# Antibody mutations against a DNA polymerase V subunit

Target sequence: MRVSEIGVLDPSYNISLPLAKVRIPCGTGFPSPADDYLEERLDLNKLLIKHPAATYYARAEGDSMTGAGIFPGDILIVDKAIDEIRDRVIVAWLNGEFLVKRYYIDNRLGKVYLVSENPKYYPQEITPEMDFMIWGVVTYNIHKL

Starting antibody Fv: VH: EVQLQESGPSLVKPSQTLSLTCSVTGDLIRHEPWSWIRKFPGNKLEYMGYIRSKTKAFYHPSLKSRISITRDTSKNQHYLQLSSVTTEDTATYYCANYNLKYWGEGTLVTVSA VL: DIVLTQSPATLSVTPGDSVSLSCRASQSVGTELHWYQQKSHESPRLLIKYVDILRSGIPSRFSGSGSGTDFTLSINSVETEDFGMYFCQQSLSQLYTFGGGTKLEIK

Here is the predicted structure of the unmutated complex.
């Protein structure tokens, strides 16, 4: 999966939205909205941007990460301050391109792989000849329905 | 558990080439960019540059004509060469990873006749 | 080059005091500013990345603030192990630069 766009987020722009807590009854009807269900407010910037100084967006292209729930055209929230990268979905620079993959270390073989979340694609081993850098960890995706 | 250790001569004569080795142990660091930094007498820190692949390096512009950073991933080692040294190159030399989270212990290199 | 100017050059305090160290950039670095501690005979140690994110294992008495060109490292109730040099560093450019340092010493 490739990245078609990278940009900065504006954390100073805040919009609080009602968060409804809904208990779905077994077997009958939808719960109706009521004042009791609108107890919280959600600011999406505060939800999505844990480290404003280090958080960017990227736009995904291709289908190699659909098994992780990331689809073509999704907006990815990318955090450069996260140090724990093992088994995380990352944005990486590889041989002239920004890619979205899962970072996997095979400790038995001492090898690093960029893994697709789609059975149509094979893992990419990272070798010393490759121009490789980890740019950031993907924390969320925004998928338009 | 990443550990870095600099090694090389502690005394170098003017006009010679300073050569240092960074030996790295711990988890899979051979795929990450690695940096060299030096600290002059008087506590001035200078970022010298990094290596990120066999052919991709960045160097401080003032050092570009004299510096080479290379690596041997089979040995998990990174190398600094600084040619045509003067007494102004006397410093403690450190290796570090790209985001400067892991540092070596540092090695003092004195340039004198 | 992006020049980082730290002040004061030396700060003499008694353990238990609270202090603030300043770092000023010659141009905006946004939030690409990081803080290091270097004790005598030790290597620099990353304390805070991206202005205000403490490295795991760093005591909560350390905190950072600022943006753009003006940044502050604060130490609430200085302890004896805190004495040493403090450096700021910018990563906006791949040519990283460091401040001149602030020496925190016992009064």
């Amino acid at each position: 999966m490739r990245v078609s766009e990278i940009g900065v987020l504006d954390p100073s722009y805040n919009i609080s939205l009602p968060l409804a807590k809904v208990r779905i009854p077994c077997g009958t009807g939808f719960p109706s909205p009521a004042d009791d269900y609108l107890e919280e407010r959600l600011d999406l910037n505060k939800l999505l941007i844990k480290h404003p100084a280090a958080t960017y967006y990227a736009r995904a292209e291709g289908d190699s990460m659909t098994g992780a729930g990331i689809f073509p055209g999704d907006i990815l929230i990318v955090d450069k301050a996260i140090d724990e990268i093992r088994d995380r979905v990352i944005v990486a620079w590889l041989n002239g391109e920004f890619l979205v993959k899962r970072y996997y270390i095979d400790n038995r073989l001492g090898k690093v792989y960029l893994v697709s979340e789609n059975p149509k694609y094979y893992p990419q081993e990272i070798t010393p000849e490759m121009d490789f850098m980890i740019w950031g960890v993907v924390t969320y995706n925004i998928h338009k329905l | 558990e990443v550990q870095l250790q600099e090694s090389g001569p502690s005394l170098v004569k003017p006009s010679q080439t300073l050569s240092l080795t960074c030996s790295v142990t711990g988890d899979l660091i051979r795929h990450e960019p690695w940096s060299w930094i030096r600290k002059f007498p008087g506590n001035k820190l200078e970022y010298m540059g990094y290596i990120r692949s066999k052919t991709k390096a960045f160097y401080h512009p003032s050092l570009k004509s004299r510096i080479s950073i290379t690596r041997d991933t089979s040995k998990n080692q990174h190398y600094l060469q600084l040619s045509s040294v003067t007494t102004e190159d006397t410093a403690t030399y450190y290796c570090a990873n790209y985001n400067l989270k892991y540092w070596g212990e540092g090695t003092l290199v004195t340039v004198s006749a | 080059d992006i020049v980082l100017t730290q002040s004061p050059a030396t700060l003499s305090v008694t353990p238990g005091d609270s202090v603030s160290l300043s770092c000023r950039a010659s141009q905006s670095v946004g939030t690409e500013l990081h803080w290091y501690q270097q004790k005598s005979h030790e290597s620099p140690r990353l304390l805070i990345k991206y202005v205000d994110i403490l490295r795991s294992g760093i005591p909560s008495r350390f905190s950072g603030s600022g943006s753009g060109t003006d940044f502050t490292l604060s130490i609430n109730s200085v302890e004896t192990e805190d004495f040493g040099m403090y450096f700021c560093q910018q990563s906006l450019s791949q040519l990283y630069t460091f401040g001149g340092g602030t020496k925190l010493e016992i009064k």

The target is the autoproteolytic subunit of translesion error-prone DNA polymerase V from Dadabacteria bacterium. The antibody's heavy chain (HC) covers Ile105, Val112 and the stretch from Ile126 to Met133, and also reaches Asp83. Its light chain (LC) meets His51, Ala53, Ala54, Lys80, Ala81 and Asp83.

Residues marked HC or LC belong to the antibody and all others to the target, with sequential numbering along each chain. All structures and binding effects here are computed predictions, not experimental measurements. Each variant is made from, and compared with, the current lead, initially the starting antibody.

## Variant 1

Problem: What does LC Ile53→Thr do?

Solution: It is predicted to be tolerated, and the lead stays. In CDR-L2, isoleucine rests against His51. The smaller, more polar threonine keeps that contact and adds Ala81, suggesting that this spot does not need a wholly hydrophobic side chain.

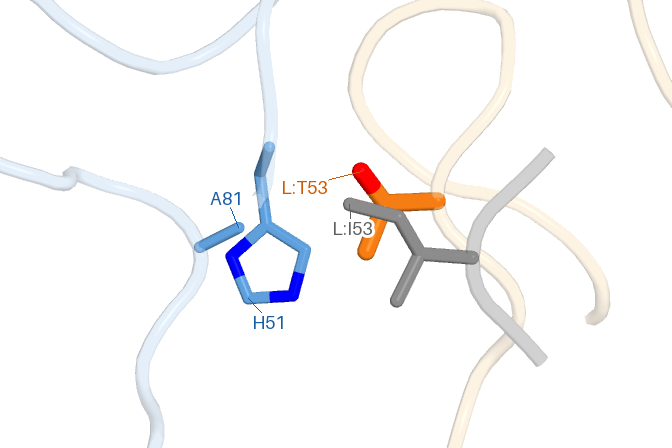
LC Ile53→Thr near His51 and Ala81, with the old side chain gray, the new one orange and target residues blue. These views use one predicted model apiece and draw its polar contacts as dashes; some don't hold up in repeat predictions, and the text doesn't count them.

## Variant 2

Problem: How does HC Asn99→Thr / LC Ile53→Val fare?

Solution: Predicted binding is about the same, so neither mutation is kept. HC Asn99 in CDR-H3 only grazes Asp83, and threonine makes no lasting contact, so little seems at stake. LC Val53 lies against His51 and Ala81, like the similarly shaped threonine before it.

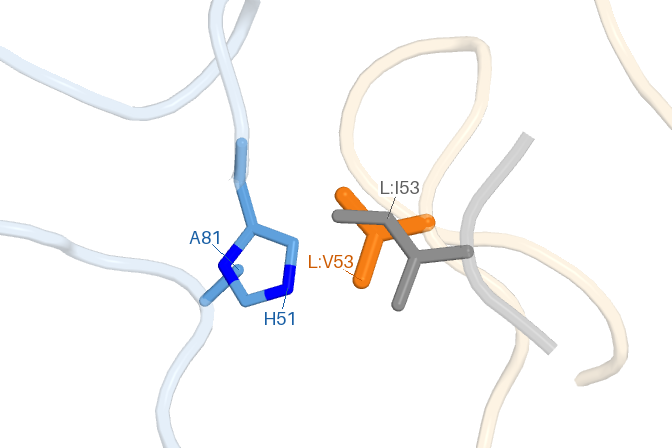
LC Ile53→Val beside His51 and Ala81.

## Variant 3

Problem: What follows from HC Asp27→Asn / HC Arg52→His / LC Thr31→Ile?

Solution: The variant is predicted to bind far worse and is discarded. No reliable complex emerges, so only the old contacts offer clues. HC Arg52 in CDR-H2 forms a salt bridge with Asp131 and leans on Met133, whereas histidine is shorter and mostly uncharged. LC Thr31 in CDR-L1 hydrogen-bonds to the Ala53 backbone, which an isoleucine side chain cannot do. Either change could matter more than that at HC Asp27, which just brushes Asn107.

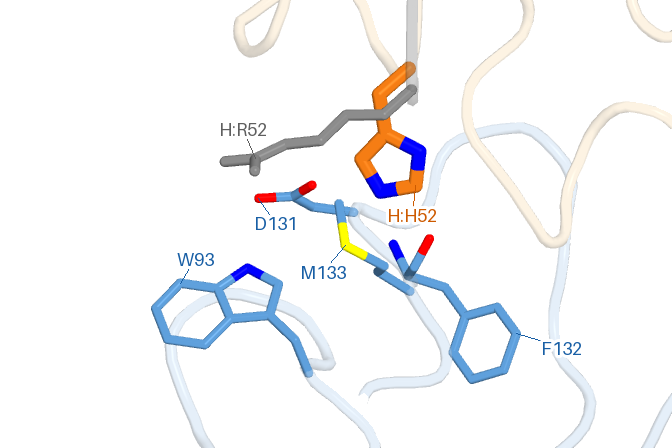
HC Arg52→His with Trp93, Asp131, Phe132 and Met133.

## Variant 4

Problem: What is the effect of HC Lys56→Gln / HC Asn99→Leu / LC Ile53→Leu?

Solution: It is predicted to be severely damaging and is dropped. The model finds no convincing binding mode. Glutamine removes a positive charge lying against Asp131, HC Leu99 brings a hydrophobic group near Asp83, and LC Leu53 shifts the branch point beside His51. These modest contacts do not clearly explain so large a loss.

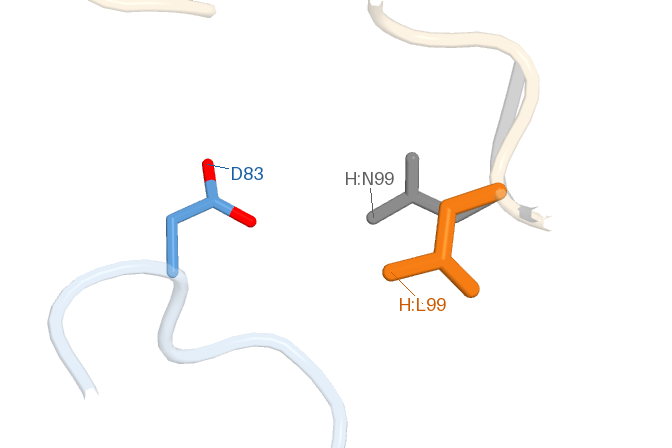
HC Asn99→Leu near Asp83, overlaid on the earlier design's pose.

## Variant 5

Problem: How does the complex respond to HC Arg52→Tyr / HC Lys54→Gly / HC Tyr98→Asp?

Solution: The combination is predicted to destabilize it greatly and is rejected. The antibody can no longer be placed with confidence. HC Arg52 and HC Lys54 pair with Asp131 and Glu129, while HC Tyr98 in CDR-H3 lies on Met133. Removing those positive charges and swapping a ring for a carboxylate probably suits this acidic loop and its hydrophobic neighbour poorly, though the effects cannot be separated.

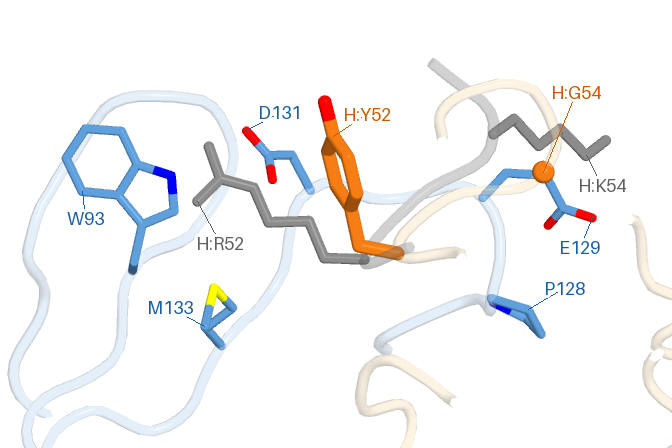
HC Arg52→Tyr / HC Lys54→Gly with Pro128, Glu129, Asp131 and Met133.

## Variant 6

Problem: What happens with HC Ser53→Val / LC Lys49→Arg?

Solution: The modelled interface deteriorates, so the lead stands. HC Ser53 lightly touches Pro128, Met130 and Asp131, and valine settles against Pro128. In the framework, LC Arg49 preserves the lysine's Asp83 salt bridge and Ala81 packing but loses its hydrogen bond to the Ala81 backbone. That loss may outweigh the new packing, although neither mutation is tested alone.

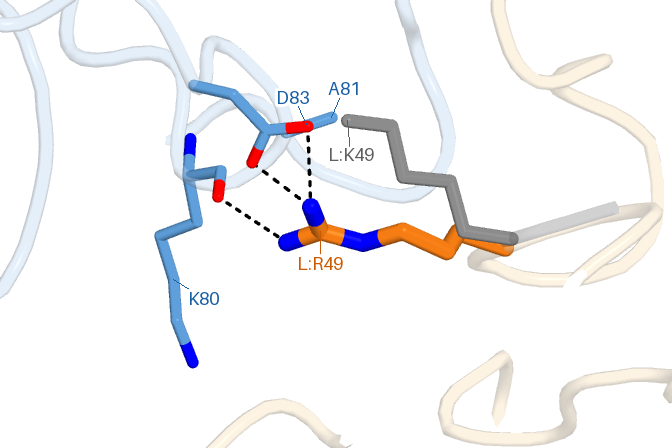
LC Lys49→Arg beside Lys80, Ala81 and Asp83.

## Variant 7

Problem: What is the outcome of LC Tyr50→Gly?

Solution: It is predicted to weaken binding drastically and is not kept. The tyrosine in CDR-L2 spreads across Ala53, Ala54, Lys80 and Ala81, and with glycine no dependable pose remains. Small alanines leave room for a broad ring, so removing it probably leaves a gap, and may also loosen the loop.

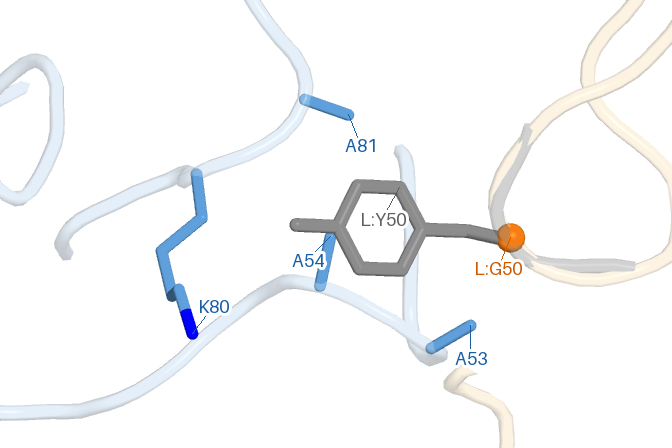
LC Tyr50→Gly with Ala53, Ala54, Lys80 and Ala81, overlaid on the earlier design's pose.

## Variant 8

Problem: Does HC Lys101→Gln / LC Tyr50→Phe change predicted binding?

Solution: The pair is predicted to be tolerated, without displacing the lead. Phenylalanine covers the same residues as tyrosine, implying that the ring matters more than its hydroxyl. HC Gln101 gives up the CDR-H3 salt bridge with Asp83, perhaps affordable because LC Lys49 also pairs with that residue. Elsewhere, LC Ile53 gains Ala81 and HC His31 loses Thr127.

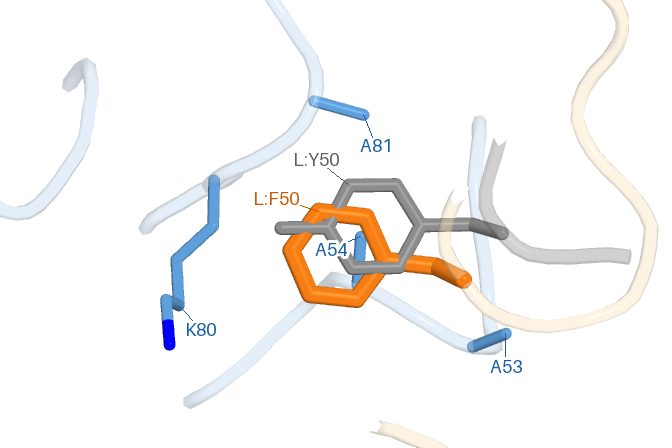
LC Tyr50→Phe against Ala53, Ala54, Lys80 and Ala81.

## Variant 9

Problem: What comes of HC Asp27→Tyr / HC Arg52→Ile?

Solution: Much worse binding is predicted, and the pair is set aside. No trustworthy complex forms in the model. Isoleucine cannot replace the arginine's salt bridge with Asp131, a likely cause given that histidine and tyrosine there also accompany collapse. A bulky HC Tyr27, replacing a residue in faint contact with Asn107, could contribute too.

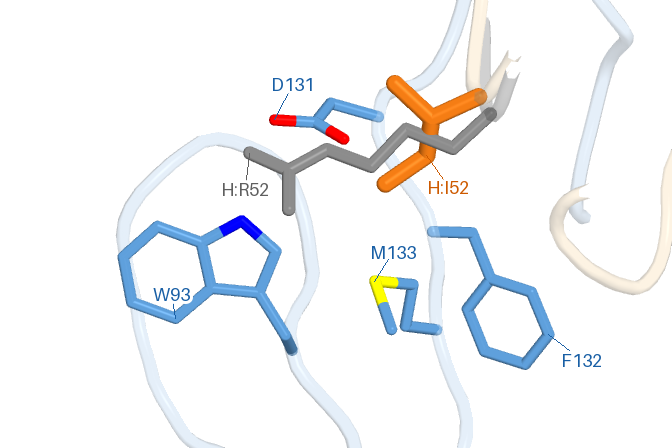
HC Arg52→Ile near Asp131 and Met133, overlaid on the earlier design's pose.

## Variant 10

Problem: What does HC Asp27→Asn / HC Lys54→Asn / HC Phe58→Ile do?

Solution: The modelled interface improves, and this becomes the current lead. In CDR-H2, HC Asn54 abandons the Glu129 salt bridge, instead resting on Pro128 and forming a backbone-to-backbone hydrogen bond with it. Framework HC Arg71 also gains a hydrogen bond to the Pro128 backbone, while HC Asn27 and HC Ile58 make no persistent contact. A closer fit around Pro128 may be worth more than the charge pair, but credit belongs to the set.

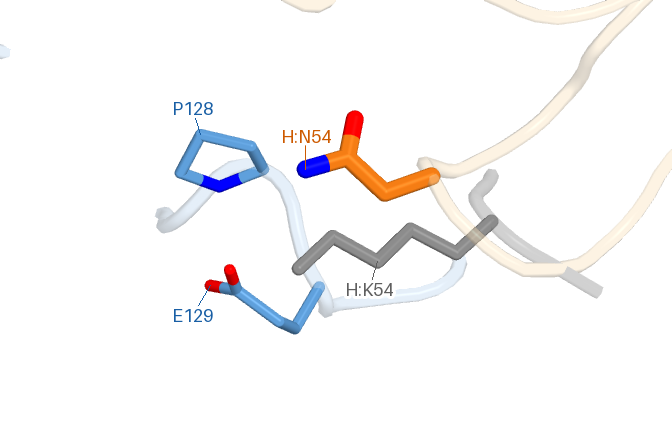
HC Lys54→Asn beside Pro128 and Glu129.

## Variant 11

Problem: How does LC Glu32→Lys / LC Asp52→Ser fare?

Solution: It is predicted to be highly damaging and is discarded. The binding mode becomes uncertain. In the current lead, LC Glu32 in CDR-L1 forms a salt bridge with Lys80 and a hydrogen bond with Tyr56. Lysine would set like charges face to face, a likelier cause than the change at LC Asp52, which hardly reaches Ala53.

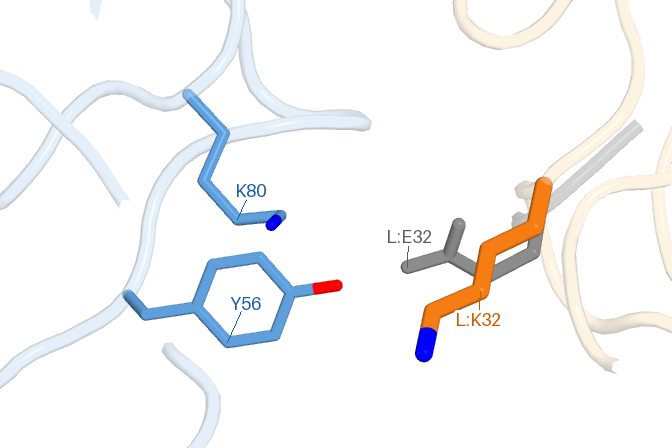
LC Glu32→Lys with Tyr56 and Lys80.

## Variant 12

Problem: What follows from HC Arg30→Ile / LC Asp52→Asn?

Solution: The variant is predicted to bind better and takes over as the current lead. HC Arg30 in CDR-H1 has no stable partner, whereas isoleucine nestles against Ile126, Thr127 and Pro128. HC Leu28 gains Gly110, HC Arg52 packs against Asp131, and HC His31 replaces HC Ile29 against Tyr103. LC Asn52 still only skims Ala53, so covering the largely hydrophobic patch is the more plausible, though unproven, explanation.

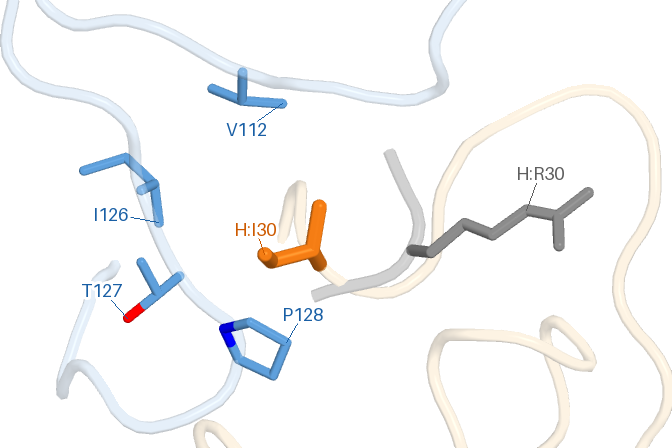
HC Arg30→Ile against Val112, Ile126, Thr127 and Pro128.

## Variant 13

Problem: What is the effect of HC His31→Arg / HC Lys56→His / LC Ile53→Glu?

Solution: It is predicted to weaken binding sharply, leaving the lead unchanged. HC His31 now packs against Ile85 and Tyr103 and hydrogen-bonds to the latter; arginine keeps all this and adds Ile105. HC His56 meets Asp131 more fully than the lysine, and LC Glu53 retains His51. The contacts do not explain the loss, though placing a charge among isoleucines may be costly.

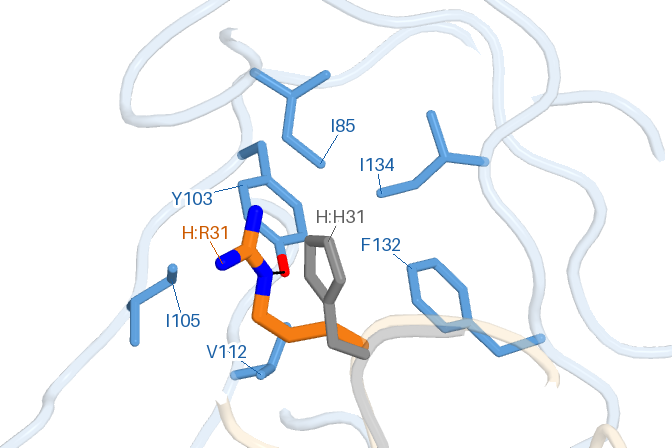
HC His31→Arg near Ile85, Tyr103 and Ile105.

## Variant 14

Problem: What happens with HC His31→Ser?

Solution: It is predicted to be advantageous and joins the current lead. Serine gives up the histidine's packing and its Tyr103 hydrogen bond, only brushing Tyr103, Val112, Phe132 and Ile134. Nearby, HC Leu28 gains Lys111. A small residue may let CDR-H1 settle more comfortably on this hydrophobic surface, even with less contact of its own.

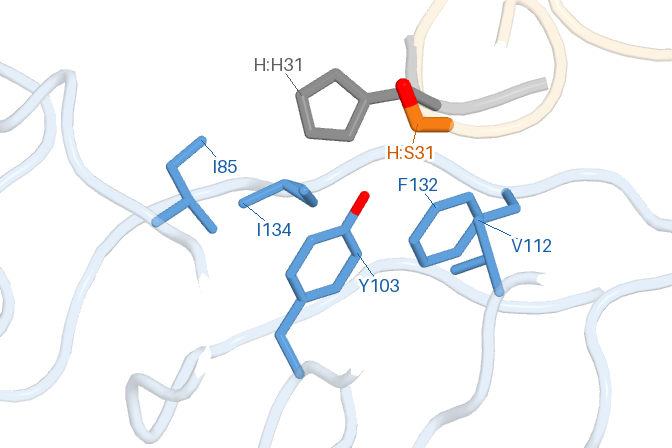
HC His31→Ser with Ile85, Tyr103, Val112, Phe132 and Ile134.

## Variant 15

Problem: What does the reversion HC Asn27→Asp do?

Solution: It is predicted to be tolerated, and asparagine stays. Neither residue holds on to the target, although HC Leu28 loses Lys111. This suggests that position 27 contributes little to the gain in variant 10.

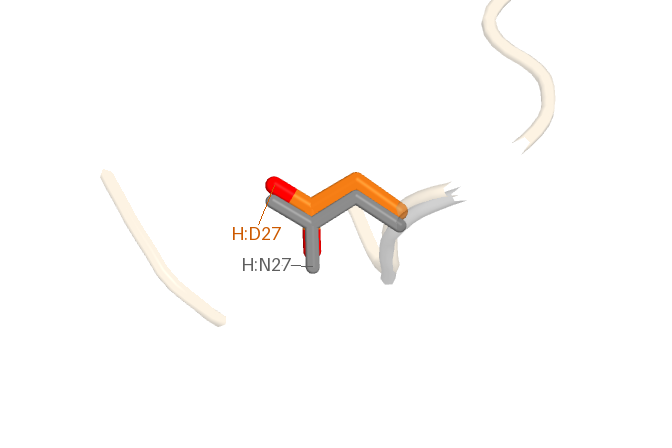
HC Asn27→Asp, with no target residue close enough to draw.

## Variant 16

Problem: How does LC Tyr96→Phe fare?

Solution: Predicted binding is essentially unchanged, so the lead keeps tyrosine. Neither ring at this CDR-L3 position engages the target consistently, which probably makes the hydroxyl dispensable.

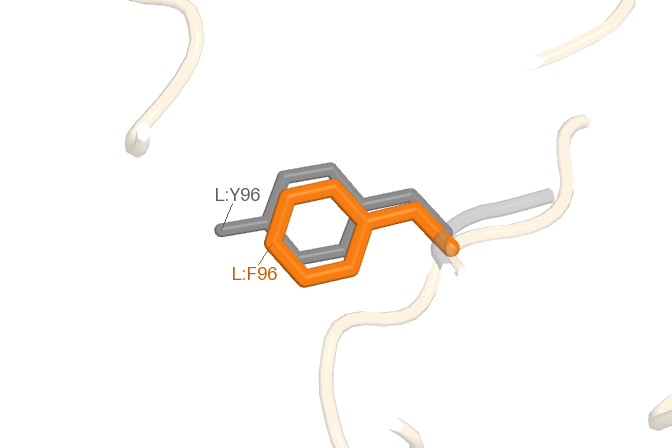
LC Tyr96→Phe, with no target residue near enough to show.

## Variant 17

Problem: What comes of HC Ser31→His / HC Asn54→Lys?

Solution: These reversions are predicted to destabilize the complex and are rejected. Histidine regains its packing and hydrogen bond with Tyr103. Lysine keeps the Pro128 backbone hydrogen bond but trades packing on Pro128 for the Glu129 salt bridge. Variant 14 suggests that histidine alone could account for the decline, leaving the lysine's share uncertain.

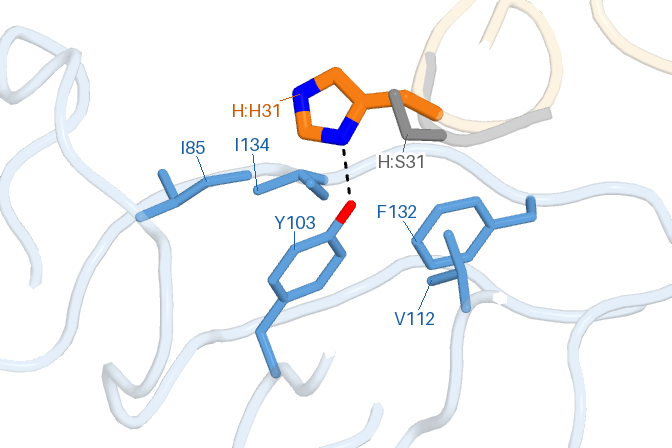
HC Ser31→His with Tyr103, Val112, Phe132 and Ile134.

## What the target wants

The best design is variant 14, predicted to bind far better than the start, with a confidently modelled interface. It carries HC Asp27→Asn / HC Arg30→Ile / HC His31→Ser / HC Lys54→Asn / HC Phe58→Ile / LC Asp52→Asn.

Final sequence: VH: EVQLQESGPSLVKPSQTLSLTCSVTGNLIISEPWSWIRKFPGNKLEYMGYIRSNTKAIYHPSLKSRISITRDTSKNQHYLQLSSVTTEDTATYYCANYNLKYWGEGTLVTVSA VL: DIVLTQSPATLSVTPGDSVSLSCRASQSVGTELHWYQQKSHESPRLLIKYVNILRSGIPSRFSGSGSGTDFTLSINSVETEDFGMYFCQQSLSQLYTFGGGTKLEIK

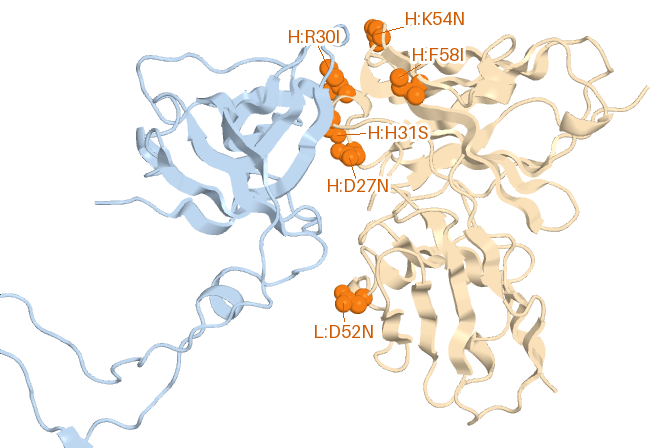
The whole final complex, with the target pale blue, the antibody pale orange and side chains that differ from the start as orange spheres.

On the heavy chain, the predictions favor a hydrophobic residue at HC 30 against Val112, Ile126, Thr127 and Pro128, beside a small one at HC 31. They favor retaining HC Arg52 opposite Asp131, HC Tyr98 over Met133, and backbone hydrogen bonds to Pro128 from HC 54 and HC Arg71. On the light chain, they favor an aromatic ring at LC 50, an acid at LC 32 facing Lys80, and LC Thr31 and LC Lys49 bonding to the backbones of Ala53 and Ala81.

HC 27, HC 101 and LC 96 appear to accept conservative or polar replacements, and LC 53 accepts threonine or valine. The predictions argue against removing the LC 50 ring or putting bulk at HC 31. Replacing HC Arg52 or HC Lys56, or reversing the charge at LC 32, also looks risky, though that evidence comes only from combined mutations.